Scientist: The site on this ferredoxin from Pseudomonadota poses a mixed chemical problem: its helices expose leucines and alanines alongside acidic side chains and arginines, and a binder has to accommodate them all. Ours is a helical minibinder of 86 residues.

The target sequence is: MLNEEMRACIDNCIACYRICTEMAANHCLERGGAHLEPDHYRTMLACAEICRSSAQLMMLGTPLHQYSCAACAEICETCADSCRDLDGMEDCVSACEACAASCRKMANA

The starting binder is: NLADELRKAKLREVLGVAEYLLDPRNFKRIARFTRANARAGARRAGGGKGPIARRAARQAEARLRRIKSRLEKLRDNLRREIRRLS

Folding the sequences together gives this model.
Amino acid sequence: MLNEEMRACIDNCIACYRICTEMAANHCLERGGAHLEPDHYRTMLACAEICRSSAQLMMLGTPLHQYSCAACAEICETCADSCRDLDGMEDCVSACEACAASCRKMANA
Amino acid sequence: NLADELRKAKLREVLGVAEYLLDPRNFKRIARFTRANARAGARRAGGGKGPIARRAARQAEARLRRIKSRLEKLRDNLRREIRRLS
């Protein structure tokens, strides 16, 4: 059975995956310029994928989530830092920060 | 059995993500960006050169080492678990 902290981390990871994907595919494509800088854009997609992967490992009940959550926290922090500099990305910043915080807890649990 | 096969399929999806991120061609994009963020943060703190910038660069390199190390452990453990289920 998943405990309350792990369920919260799963929810944060799923939310971060959705928001990063939606914003990259819609907001960032529409704004262009700095929003489409290749390293920023690729980092958003990497963040989305490691978030989805971390949620999947936690849902499968394998302790391997500890490794993915540790990497996810670092990548999410990097993505949040990038999004802070870009107009209209506040939801992505918030989602990445929440996911990073809960992933750090799951990486150490 | 079917349950084991479905579990392996999901683990293989995660393995693909770990391998993609660890591919040097893809990892260097994350690395460039992590370093660029550190430089931008140091400039905002008023230390675009000198001690503040050097500390930010060291922290970025430490972060990259942590990302790589954790992804490598994930990859290796996923390969092991998939083999065990085979």

How do they meet?

Colleague: Every structure and every effect on binding here is computed, not measured. The binder's first helix lies along the target from A46 to L60, its second reaches target D39 to T43 and T78 to D85, and its third runs beside target L64 to T78. Each variant makes a replacement in the incumbent, the best design so far.

Scientist: Is predicted binding gained or reduced with E81L?

Colleague: Neither; it's about unchanged. Binder E81, in the third helix, only grazes target L64, and leucine only grazes target T62 and L64. It probably buries too little surface to matter. The starting design remains the incumbent.

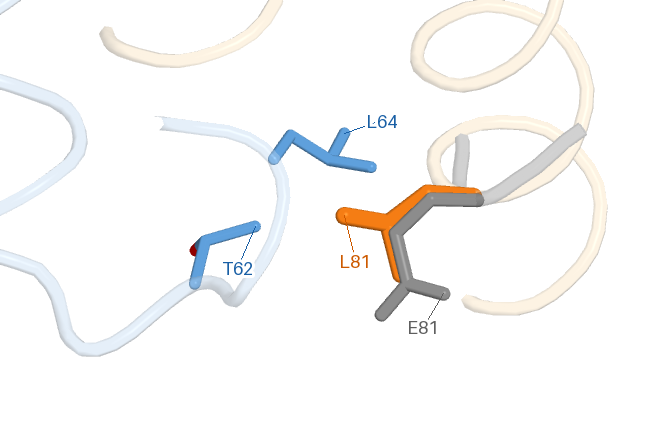
E81L beside target T62 and L64, with the old side chain gray, the new one orange and target residues blue. Here and below, any dashes link polar atoms that lie close in one sampled model; the text goes by what most predictions agree on, which may be fewer bonds.

Scientist: How does L74H compare with the incumbent in predicted affinity?

Colleague: It falls short. Binder L74, in the third helix, rests against target Y67 and S68. Histidine meets target A70 and A71 instead, and the binder shifts, losing the hydrogen bond from its R7 to the backbone of target L60. A polar side chain seems a poor fit where the leucine sits.

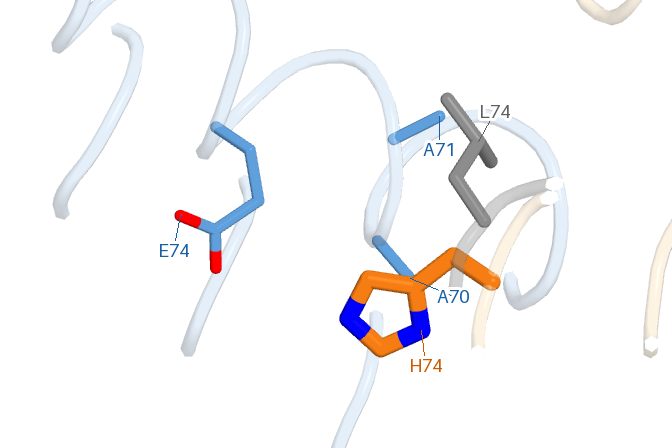
L74H with target A70, A71 and E74, the old binder overlaid on the new pose.

Scientist: Is K10L expected to bind better, worse or the same?

Colleague: Worse. Binder K10, in the first helix, lies across target Q56 and L60, whereas leucine keeps only L60. Lysine's long chain and polar tip may be better suited to spanning a polar and a nonpolar neighbour.

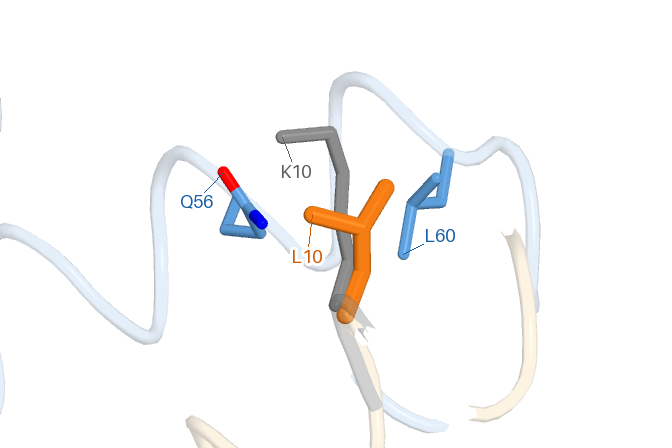
K10L with target Q56 and L60.

Scientist: Does L74Q raise or lower predicted binding?

Colleague: It lowers it sharply. With glutamine in place of the leucine that meets target Y67 and S68, the binder cannot be placed reliably, so there are no new contacts to interpret. I infer that nonpolar packing here helps seat the third helix.

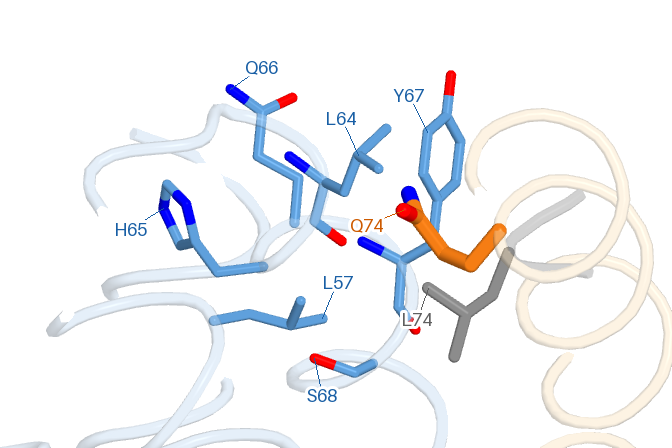
L74Q overlaid on the earlier design's pose, near target L57, L64, Y67 and S68.

Scientist: Where does R29H stand against the incumbent in computed affinity?

Colleague: It outperforms it by a wide margin and becomes the incumbent. Binder R29, in the second helix, presses against target R42, putting two positive charges together. Histidine still touches R42, but also packs against target D39 and hydrogen-bonds to it. Elsewhere, binder Y20 gains a hydrogen bond to target R42, and binder I30 meets target I75. A mostly neutral ring plausibly relieves the repulsion while giving the aspartate a partner.

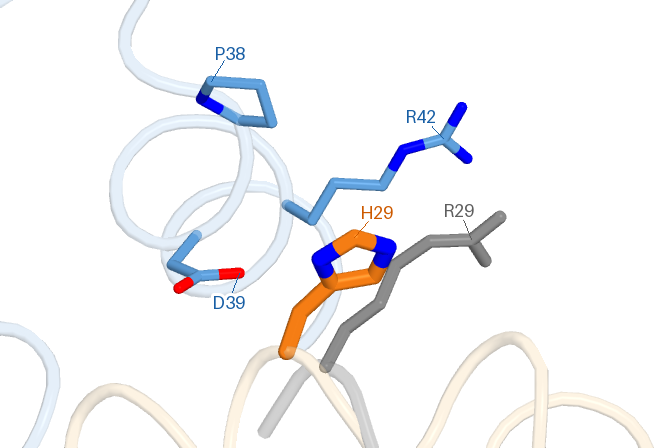
R29H with target P38, D39 and R42.

Scientist: With H29 in place, is R63P predicted to be better, worse or the same?

Colleague: Worse. Binder R63, in the third helix, forms salt bridges with target E74 and E77, though it also lies near the positive target R104. Proline hardly reaches E74. The missing bridges need not be the cause, since proline lacks a backbone amide hydrogen and may disturb the helix itself.

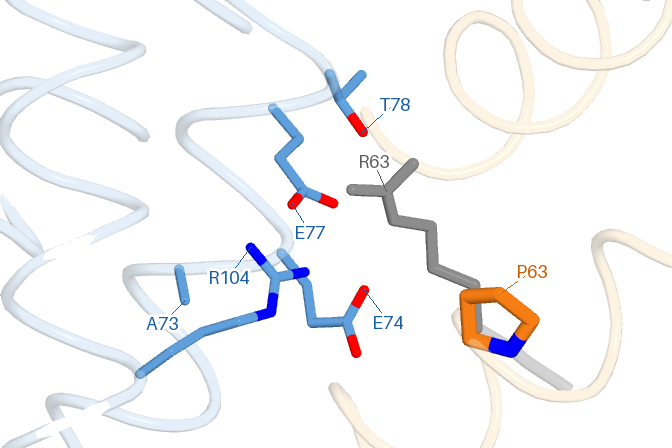
R63P with target E74, E77 and R104.

Scientist: Is modelled binding gained or reduced with L78F?

Colleague: Greatly reduced. Binder L78, in the third helix, sits against target L64. Phenylalanine reaches target L57 as well, and some contacts appear elsewhere, but the first helix pays: binder R7, V14 and V17 lose their contacts with target L60, Q56 and E49, respectively. The larger ring may wedge that helix out of its best position.

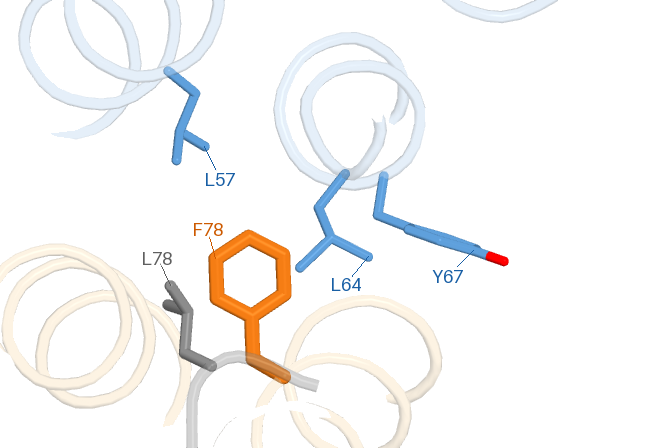
L78F with target L57, L64 and Y67.

Scientist: How does the predicted affinity of F33Q compare with the incumbent's?

Colleague: It comes out ahead, so R29H/F33Q is now the incumbent. Binder F33, in the second helix, lies on a polar patch of target T78, D81 and S82. Glutamine fits among target D39, H40, T43, T78 and S82, hydrogen-bonding to S82 and the H40 backbone. Its amide probably satisfies groups that a phenyl ring cannot. Binder T34 and N37 also gain hydrogen bonds to target T78, and binder R44 a salt bridge to target D85, although binder Y20 loses its bond to target R42 and binder H29 its packing against target D39.

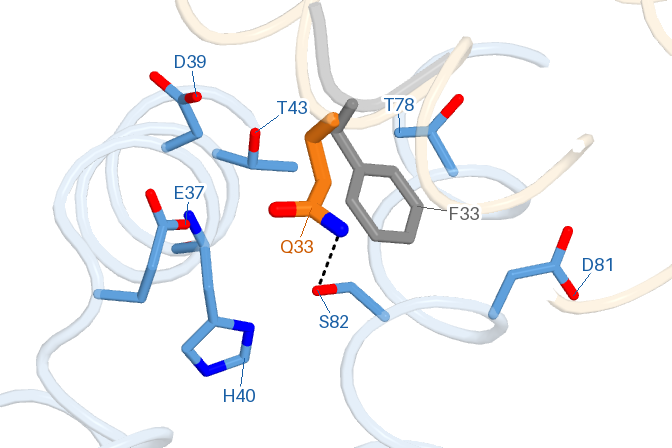
F33Q with target D39, H40, T43, T78, D81 and S82.

Scientist: Is N1S better, worse or the same for predicted binding?

Colleague: About the same. Neither asparagine nor serine makes a lasting contact with the target from this loop at the binder's amino terminus, and N1 stays.

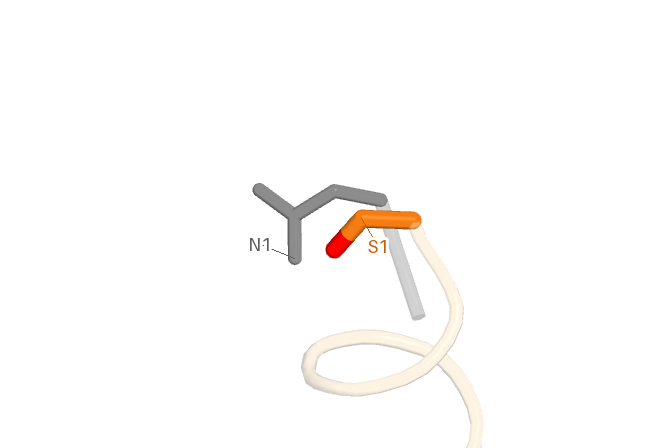
N1S, with no target residue near enough to draw.

Scientist: Does G41A add to computed binding or take from it?

Colleague: Neither, to speak of. Alanine generally favors a helix more than glycine does, but at this spot in the binder's second helix neither steadily touches the target. The incumbent is unchanged.

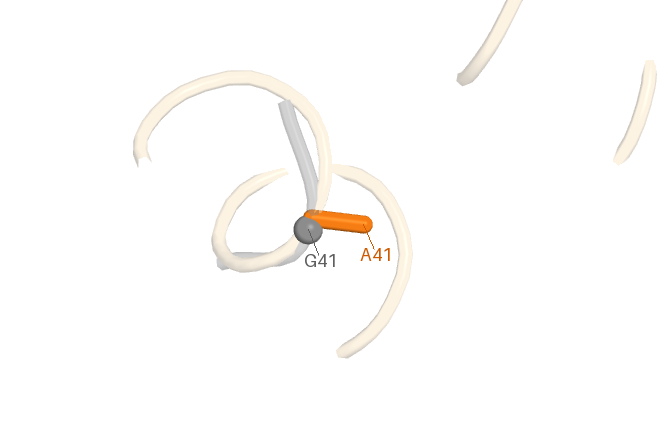
G41A, with no target residue near enough to draw.

Scientist: How does R32H measure up in expected affinity?

Colleague: It matches the incumbent closely and isn't kept. Binder R32, in the second helix, leans on target D39. Histidine does too and adds a hydrogen bond to it, so an extra bond need not bring a predicted gain.

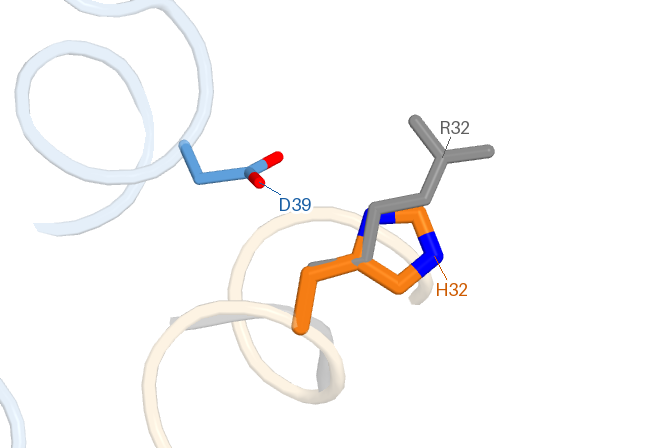
R32H with target D39.

Scientist: Would T34K be predicted to bind better, worse or the same?

Colleague: Much the same, so T34 stays. This second-helix threonine hydrogen-bonds to target T78. Lysine preserves that bond and adds a salt bridge with target E74. Perhaps the cost of ordering a flexible chain and stripping water from the charges cancels the attraction.

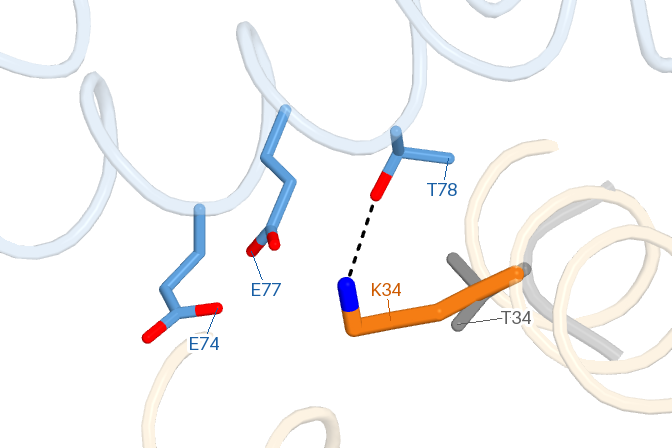
T34K with target E74, E77 and T78.

Scientist: Is predicted binding gained or reduced with R32G?

Colleague: Neither, and the incumbent stands. Glycine gives up nearly all of the arginine's contact with target D39, while binder H29 regains packing there. Together with the histidine variant, this suggests that the side chain at binder position 32 contributes little.

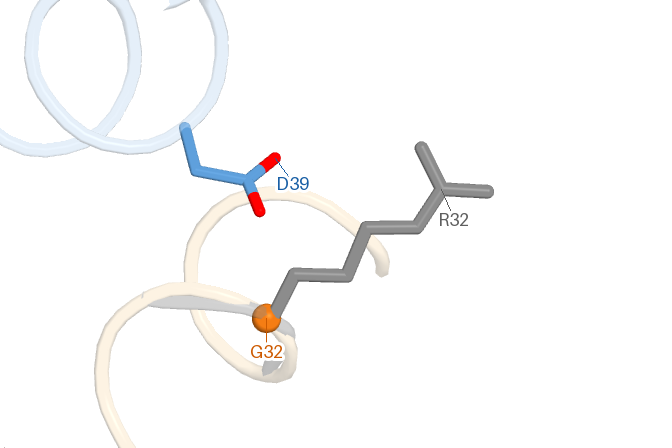
R32G with target D39.

Scientist: How does R63A compare with the incumbent in modelled affinity?

Colleague: It is roughly level and isn't carried forward. The salt bridges to target E74 and E77 go, leaving a faint touch on E74, but so does the like charge near target R104. Those effects may offset each other. Since alanine also lacks the bridges, proline's penalty looks more like a backbone effect, though that variant lacks F33Q.

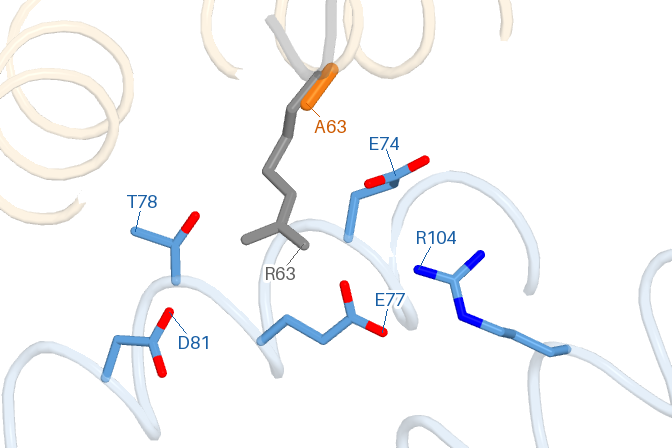
R63A with target E74, E77 and R104.

Scientist: Is L21V better, worse or the same in the predictions?

Colleague: About the same, so L21 remains. From the binder's first helix, leucine covers target A46 and I50, while the shorter valine just brushes target A46 and I75. Binder V17 picks up the contact with I50, which may compensate.

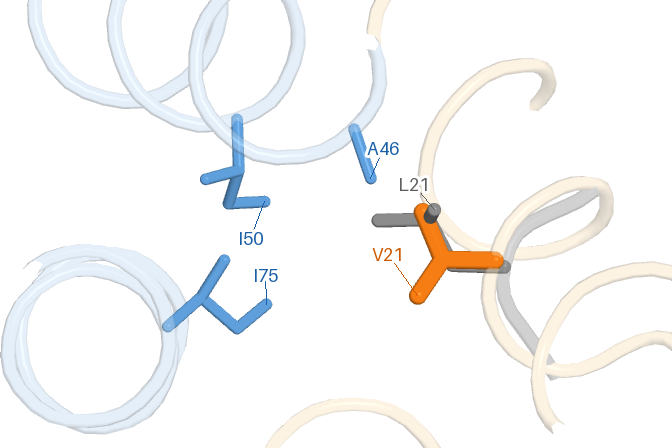
L21V with target A46, I50 and I75.

Scientist: Does L74K strengthen or weaken predicted binding?

Colleague: It weakens it severely. Leucine's seat on target Y67 and S68 gives way to no dependable binding arrangement. Burying a charge there is probably costly, and histidine, glutamine and lysine all point to a need for a nonpolar side chain.

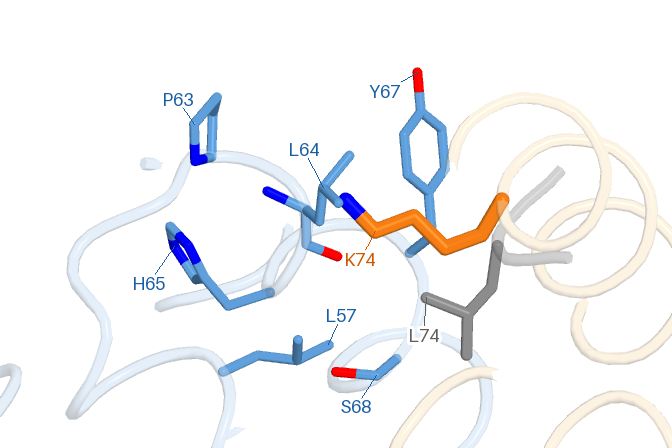
L74K overlaid on the earlier design's pose, near target L57, L64, Y67 and S68.

Scientist: How does E81L compare in predicted affinity when added to R29H/F33Q?

Colleague: It stays close to the incumbent and isn't kept. Again, glutamate's light touch on target L64 becomes leucine's light touch on target T62 and L64. Binder R7 gains a hydrogen bond to T62, without evident benefit.

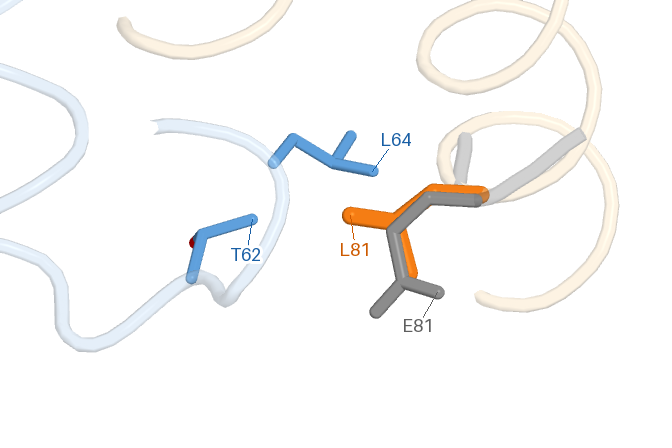
E81L with target T62 and L64.

Scientist: Which design ranks highest overall?

Colleague: R29H/F33Q, which is predicted to bind far better than the starting design and has a confidently modelled interface. Its sequence is: NLADELRKAKLREVLGVAEYLLDPRNFKHIARQTRANARAGARRAGGGKGPIARRAARQAEARLRRIKSRLEKLRDNLRREIRRLS

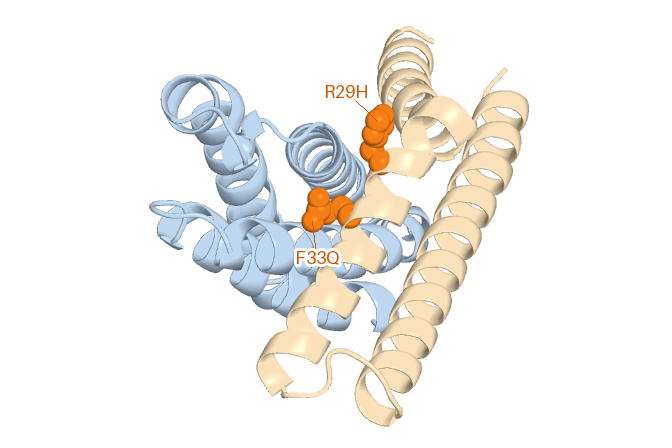
The whole complex, with the target pale blue, the binder pale orange and the R29H/F33Q side chains as orange spheres.

Scientist: What does this target want from a binder, then?

Colleague: In the binder's second helix, the predictions favor largely neutral hydrogen-bonding side chains: histidine at 29, beside target D39 and R42, and glutamine at 33, between target H40 and S82. In the third helix they favor leucine at 74, against target Y67 and S68, and at 78, against target L64. In the first, they prefer lysine to leucine at 10, spanning target Q56 and L60.

They disfavor a positive charge facing target R42, a polar or charged residue at binder 74, a bulky ring at binder 78 and proline at binder 63. The replacements at binder 1, 21, 32, 34, 41 and 81 make little difference, as does adding or removing a salt bridge to target E74. Predicted binding is best served by matching polar groups around target D39 and S82 while keeping leucine-sized, nonpolar packing around target L64 and Y67.